The target was a C40 family peptidase: MERFIGIPYVPHGRGYDGADCWGVLYLYYRDILGILVPTYVAEMEVRRFDRRDIGPLMRAERDRDWVQVETPAIGDCVLMRAGRHDSHVGVFLGGGRMLHSEGPHPSQIERMADVRWRDRITGFYRTIHVDSPKRDAPDHRAERDGGRLSAPLSSS

The starting binder was a nanobody, numbered sequentially along its chain: EVQLVESGGGLVQPGRSLTLSCAASGFTVSSYLMGWYRQAPGKQRELVAAIQRRNIDYADSVKGRFTISRDNAKNSIYLQMNSLRPEDTALYYCARGAIYSVSLSDWVWGQGTQVTVSS

A model of the two together, with the target as the first chain:
């Protein structure tokens, strides 16, 4: 989990040396959840985030990748507005927390109930590309990365 | 029992090619994220290539030189490594992702196969 905090904000970035909001989600899905989601680089090439609209990607019925859920589970996408569009995303971590990066700020964990985010949340989305959900565990497992016996990518 | 067994590593000269293989048992590879990771001495383990369903991801340093593939009938994944460079020298691991689990202990790793690129 430590490597997901403080990733520099880079528009269209999809790496640990720089990522935007979708980039942080992409890395978490790939490296924690074991899921390759679309990068959406071509779809998100708009230079200004207030004109970017992620909502249609999440709600698409043709080539559907996502389903809306009423109550989020750990790993679900948190979709948020900026202005007229759903232009921001985060990853739900449980306990009312999300991992996200809204430019120019580096990635961080924040509480969804905070007034900065609460009224901007427009929905929660779960990928349909789940083979076998092993989701009986409490939401605190992601926070244990700090001790680092649980992260095979950081130890050998 | 779930296992991943890598093979195909070795010592090669720069500019040459190798193919790594990873045979999986105890599960079917077809819907999992399957990936190749590598770790050079003194460095952190890094993604080389990953495949899940129709989606493929490559580290920037190997794009155009390495190709990941999956054979569902043989329950295996492969890494074709062309135009090898000394900086590709590492222990290469096959991995299976956890699929929608935040528990890193649900990831499965092979023992690794050594690739050494040296003149």
């Amino acid at each position: 989990m430590e490597r997901f905090i403080g990733i520099p904000y880079v528009p269209h970035g999809r790496g640990y040396d720089g990522a935007d909001c979708w980039g942080v989600l992409y890395l978490y899905y790939r490296d924690i959840l074991g899921i390759l989601v679309p990068t959406y680089v071509a779809e998100m090439e708009v230079r200004r985030f207030d004109r970017r609209d992620i909502g249609p990607l999440m709600r698409a019925e043709r080539d559907r990748d996502w389903v809306q859920v009423e109550t989020p589970a750990i790993g679900d996408c948190v979709l948020m507005r900026a202005g007229r569009h759903d232009s921001h995303v985060g990853v739900f971590l449980g306990g009312g927390r999300m991992l996200h990066s809204e430019g120019p700020h580096p990635s961080q964990i924040e509480r969804m109930a905070d007034v900065r985010w609460r009224d901007r949340i427009t929905g929660f989305y779960r990928t349909i590309h789940v083979d076998s959900p092993k989701r009986d565990a409490p939401d605190h497992r992601a926070e244990r990365d700090g001790g680092r016996l649980s992260a095979p990518l950081s130890s050998s | 029992e779930v296992q991943l067994v890598e093979s195909g590593g070795g010592l090669v000269q720069p500019g040459r090619s190798l193919t790594l293989s990873c045979a999986a048992s105890g599960f079917t590879v077809s819907s999992y994220l399957m990936g190749w990771y590598r770790q050079a001495p003194g460095k952190q383990r890094e993604l080389v290539a990953a495949i899940q369903r129709r989606n493929i991801d490559y580290a920037d340093s190997v794009k155009g030189r390495f190709t990941i593939s999956r054979d569902n009938a043989k329950n295996s994944i492969y890494l074709q490594m062309n135009s090898l460079r000394p900086e590709d020298t590492a222990l290469y691991y096959c991995a299976r992702g956890a699929i929608y689990s935040v528990s890193l202990s649900d990831w499965v790793w092979g023992q690794g196969t050594q690739v050494t690129v040296s003149s």

All structures and effects on binding described here were computed, not measured.

The first variant made the swap W107→Y in CDR3, where the tryptophan lay against target D31 and G34 and hydrogen-bonded to the backbone of target I32. It was predicted to be harmless but no improvement, so the starting design remained the baseline. The tyrosine made no lasting contact and the binder took a different pose, which makes the result hard to interpret.

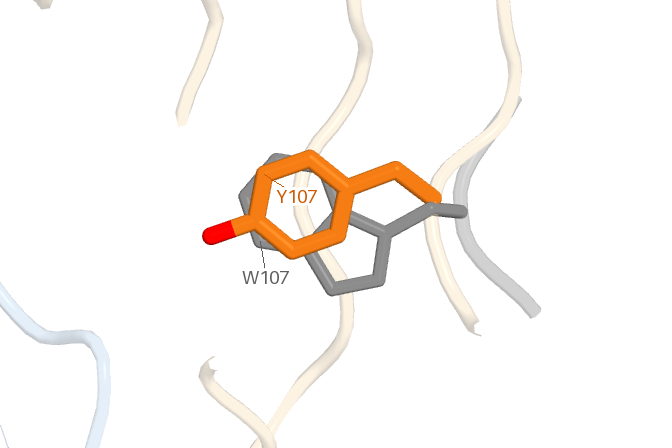
W107→Y, with the old binder laid onto the new pose, the old side chain gray and the new one orange; target residues, blue in close-ups, are too distant to appear here. Only one of the repeated predictions is pictured each time, with dashes for its possible hydrogen bonds; the discussion ignores those that don't recur across predictions.

A98→S added a hydroxyl to a CDR3 residue that only grazed target I32, L33 and G34. The prediction was neutral, and the swap was not kept. Serine stayed just as peripheral. Binder R53 gained a hydrogen bond to target H129 while binder W107 lost its bond to target I32, possibly an even trade.

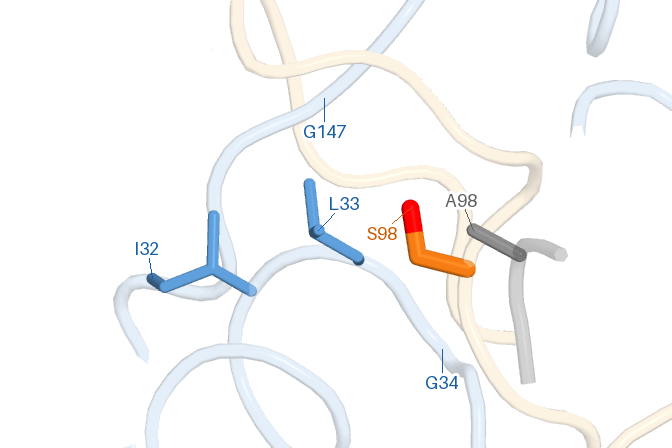
A98→S with target I32, L33 and G34.

I99→G removed a CDR3 side chain that rested on target D131. This was predicted to be very helpful, and the variant became the baseline. In a shifted pose, G99 formed a backbone-to-backbone hydrogen bond with target L33. Glycine's small size and flexibility probably let the loop approach the target's main chain more closely.

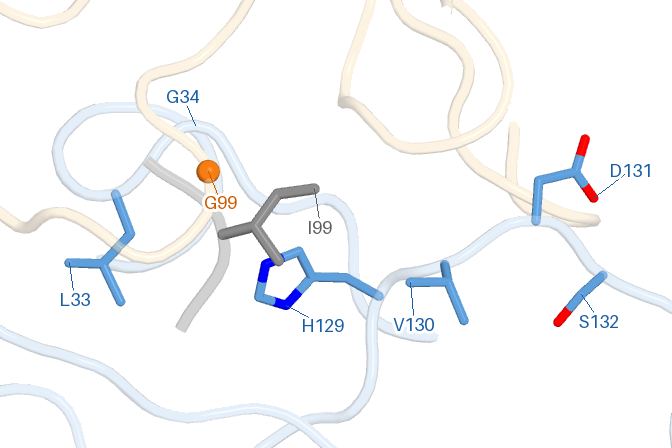
I99→G with target L33, G34, V130 and D131.

In CDR1, L33→M replaced a binder leucine that touched target G34, I35 and L36. Predicted to be helpful, it joined G99 in the baseline. Methionine kept those contacts and also reached target R30, while binder Y100 gained contact with target V130 and a hydrogen bond to the backbone of target T127. The longer, unbranched side chain may have fitted this surface better and helped CDR3 settle.

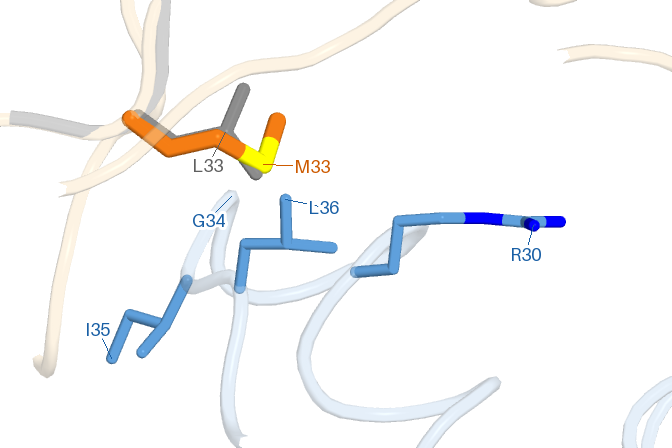
Binder L33→M with target R30, G34, I35 and L36, the old binder laid onto the new pose.

M33→D exchanged that methionine, which spanned target R30 and G34 through L36, for a short acid. The swap was predicted to be very harmful and was dropped. No reliable pose emerged. Despite the nearby arginine, burying a charge against a largely nonpolar patch was probably costly.

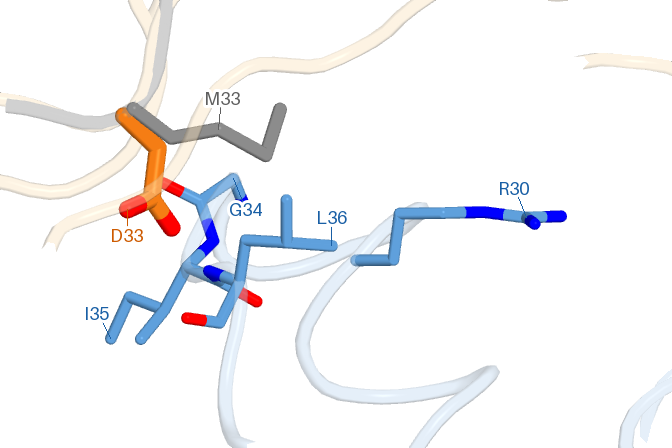
M33→D with target R30, G34, I35 and L36, the variant laid onto the earlier pose.

V102→G removed a CDR3 side chain that contacted target L33 and I74. It was predicted to be harmless, and the baseline stood. Glycine only brushed target I32 and L33, suggesting that the valine's packing contributed little.

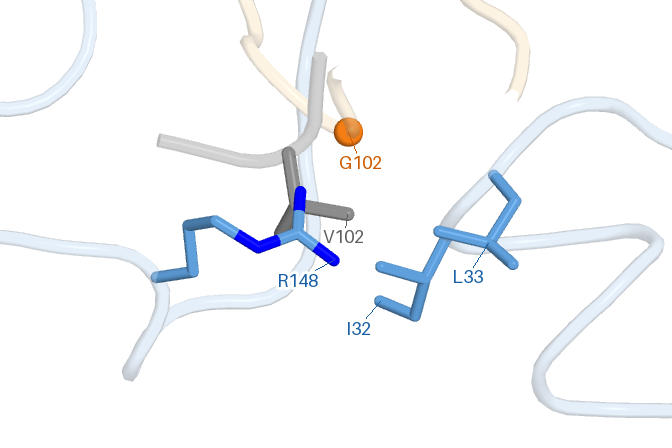
V102→G with target I32, L33 and R148, the old binder laid onto the new pose.

In CDR2, Q52→I replaced a glutamine that hydrogen-bonded to the backbones of target L36 and H129. The predicted effect was very harmful, so glutamine stayed. Isoleucine touched both residues, but its side chain could bond to neither, and binder R54 lost its hydrogen bond to the backbone of target D63. Nonpolar contact apparently could not substitute for a polar link between the two target loops.

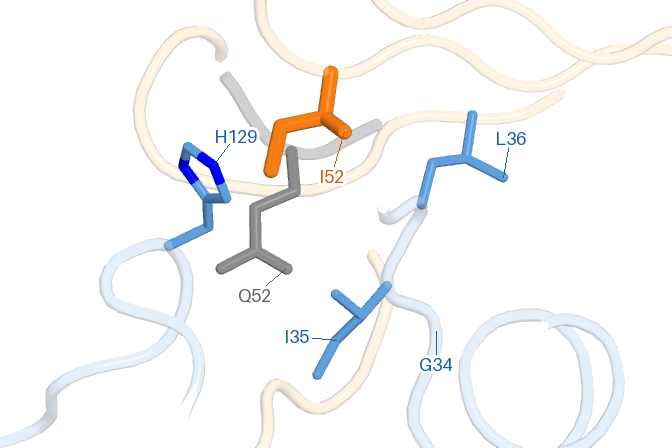
Q52→I with target G34, I35, L36 and H129.

Y100→Q changed a CDR3 tyrosine that sat among target L33, I35, G75, R126, T127 and V130 and bonded to the T127 backbone. This variant was predicted to be harmless, though it was not adopted. Glutamine kept contact with target I35 and R126 and hydrogen-bonded to target G75, D76 and T127. These bonds may have made up for the lost ring.

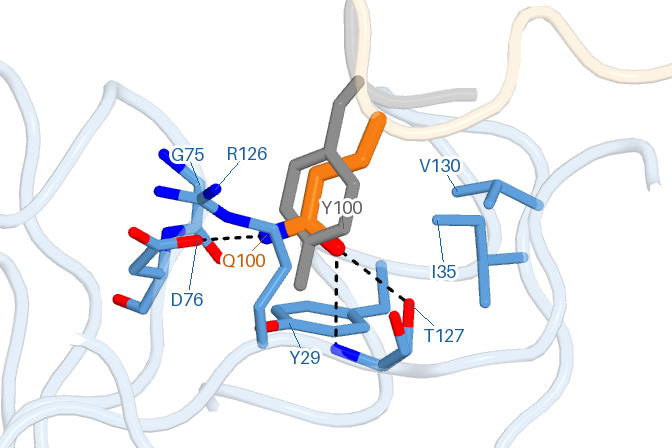
Y100→Q with target I35, G75, D76, R126 and T127, the old binder laid onto the new pose.

G97→M put a long side chain on a CDR3 residue that had only slight contact with target L33 and G34. The swap was rejected, as it was predicted to be very harmful. The binder could no longer be placed with confidence. Methionine may have crowded the interface or disturbed a loop shape that depended on glycine.

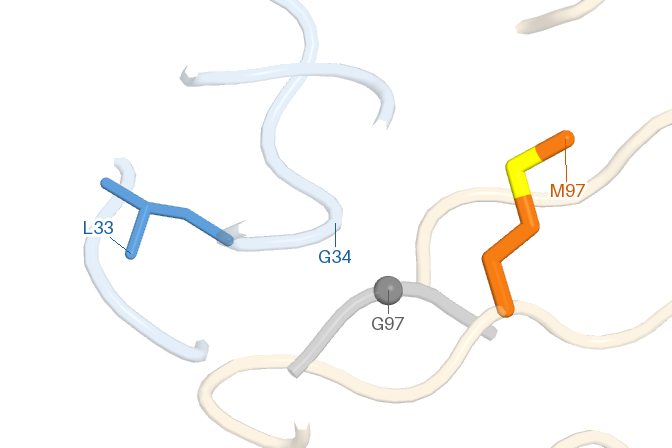
G97→M with target L33 and G34.

W107→Y was tried again, now on the baseline carrying M33 and G99, where the tryptophan lay against target I32, L33 and G34 and bonded to the I32 backbone. Here it was predicted to be harmful, and tryptophan was retained. Tyrosine bonded to the backbones of target R30 and G34 but lost I32. The larger ring seemed to matter more in this pose than in the starting one.

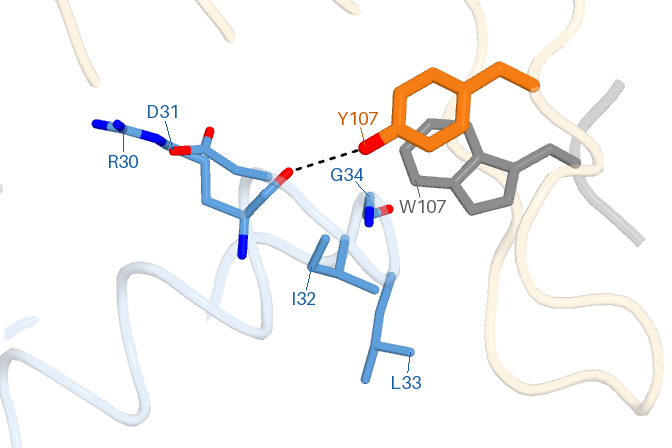
W107→Y with target R30, I32, L33 and G34.

G99→W added bulk at the glycine whose backbone bonded to that of target L33. The change was predicted to be harmful and was discarded. Tryptophan reached target V130, S132 and K134, but binder positions 98 and 99 both lost their backbone bonds to target L33. Although binder Y100 picked up such a bond, the rearranged loop probably fitted less well.

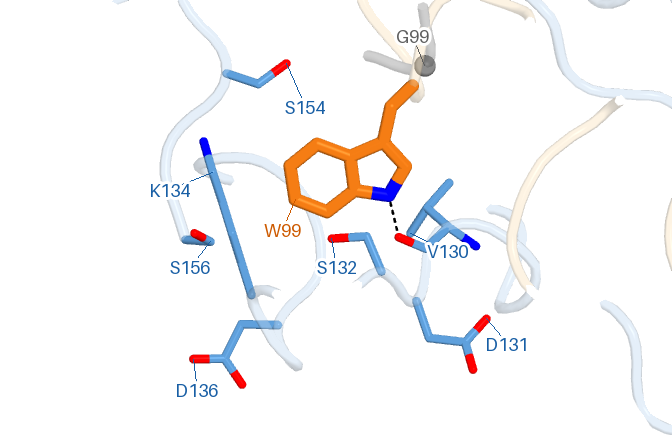
G99→W with target V130, S132 and K134, the old binder laid onto the new pose.

D106→A removed a CDR3 charge that had no stable partner on the target. The predicted effect was neutral, leaving the baseline unchanged. Alanine found no partner either, consistent with a position outside the interface.

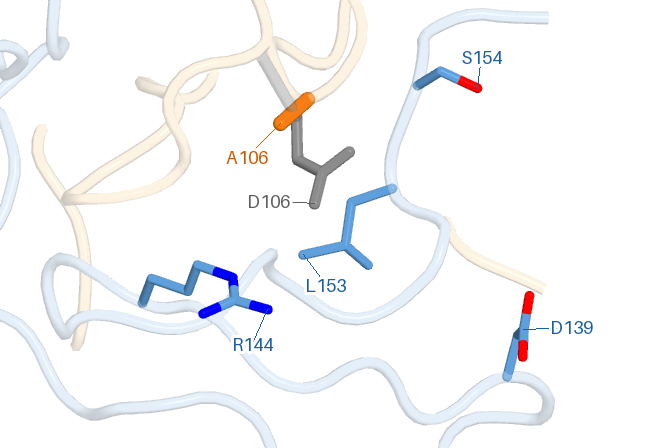
D106→A with target D139, R144, L153 and S154.

V102→A shortened the valine that touched target L33 and I74. It was predicted to be harmless and was not carried forward. Alanine held no steady contact, again suggesting that this packing was dispensable.

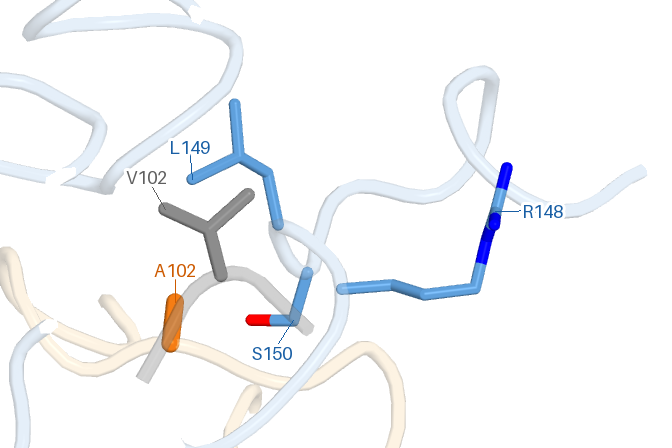
V102→A with target R148, L149 and S150, the old binder laid onto the new pose.

In CDR2, R53→Y replaced an arginine that lay against target H129 and hydrogen-bonded to it. No real change was predicted, so arginine stayed. Tyrosine kept the contact without the bond, while binder R54 gained a salt bridge to target D63 that may have compensated.

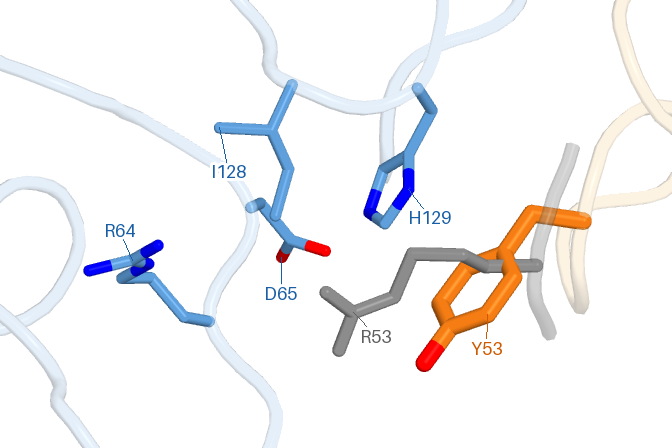
R53→Y with target D65, I128 and H129.

V102→W put a large ring in place of the valine beside target L33 and I74. The swap was predicted to be harmless, with no gain to keep. Tryptophan made no persistent contact, so its extra surface apparently went unused.

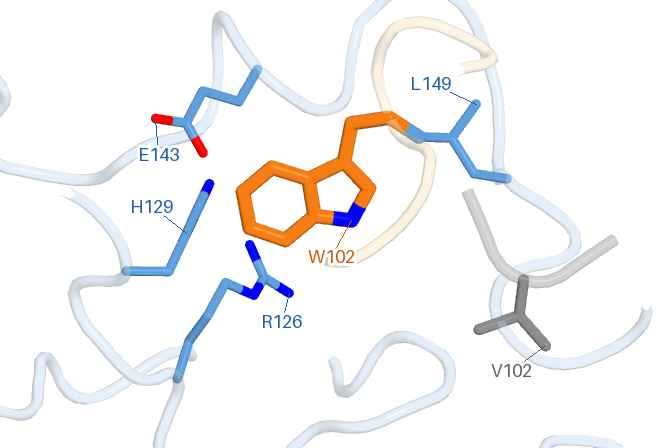
V102→W with target R126, H129, E143 and L149, the old binder laid onto the new pose.

D106→P restricted the backbone at the aspartate that lacked a steady target contact. The prediction was neutral, and the baseline held. Proline also stayed clear of the target. Binder V102 lost contact with target I74 while binder Y100 gained one with target Y29, adjustments the interface seemed to absorb.

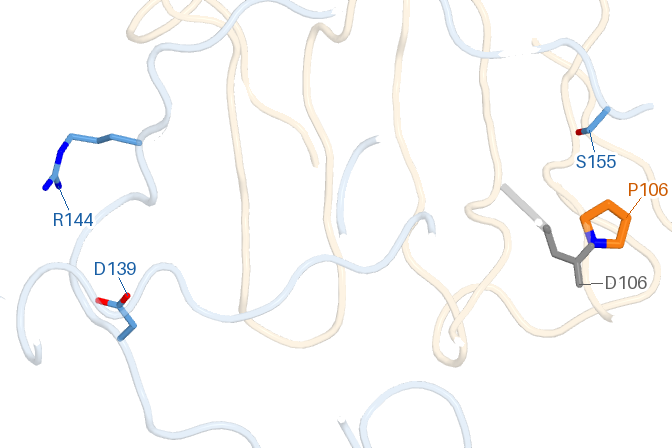
D106→P with target D139, R144 and S155.

A98→Q lengthened a residue whose backbone bonded to that of target L33. Predicted to be harmless but no better, it was set aside. Glutamine preserved the bond and added packing against the same leucine, while binder Y100 lost its hold on target T127. The backbone probably mattered more than the side chain here.

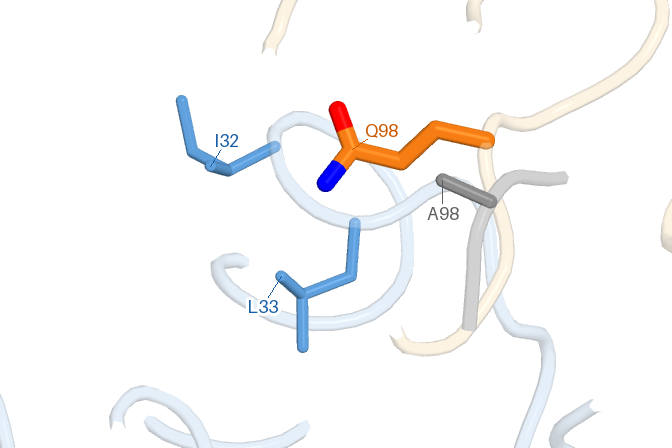
A98→Q with target I32 and L33.

D106→Y placed an aromatic ring where the aspartate had no lasting target contact. This too was predicted to be harmless and was not adopted. Tyrosine did not engage the target, which likely explains the indifference.

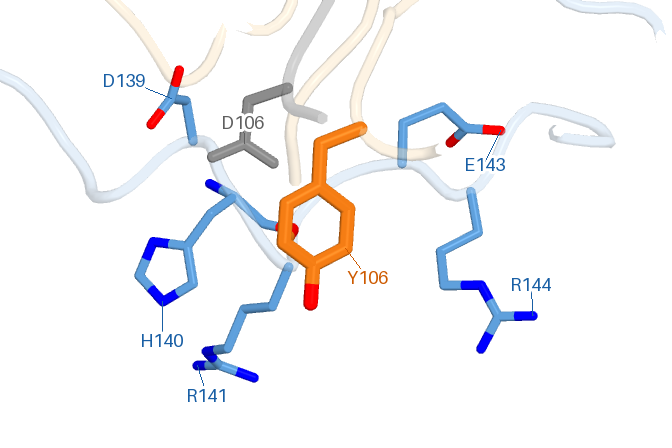
D106→Y with target D139, H140, R141 and R144.

The best design carried L33→M and I99→G, and was predicted to be far better than the start, with a confidently modelled interface: EVQLVESGGGLVQPGRSLTLSCAASGFTVSSYMMGWYRQAPGKQRELVAAIQRRNIDYADSVKGRFTISRDNAKNSIYLQMNSLRPEDTALYYCARGAGYSVSLSDWVWGQGTQVTVSS

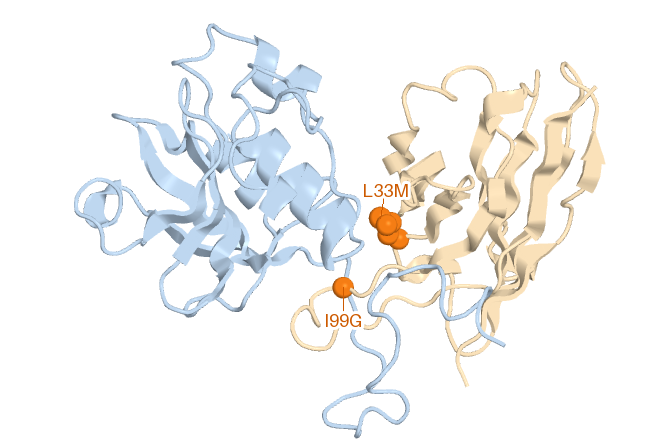
The final complex, with the target pale blue, the binder pale orange and the side chains changed by L33→M and I99→G as orange spheres.

The predictions favored a binder that fitted closely along target R30 through L36, the end of a helix and the loop after it, and hydrogen-bonded to the backbone there. At binder position 33 they favored a flexible, nonpolar methionine, and at 52 a polar glutamine linking the backbones of target L36 and H129. In CDR3 they favored glycine at 97 and 99, backbone bonds from 98 and 99 to target L33, and, in the improved design, tryptophan at 107. Position 100 accepted either aromatic packing or a hydrogen-bonding amide.

Binder R54 and D57 formed salt bridges with target D65 and R30, respectively, and binder N55 bonded to the backbone of target L36, but these positions were never varied. Swaps at binder 53, 98, 102 and 106 made little predicted difference. The changes to avoid, according to the predictions, were a short acid at 33, a nonpolar replacement at 52, bulk at 97 or 99, and a smaller ring at 107.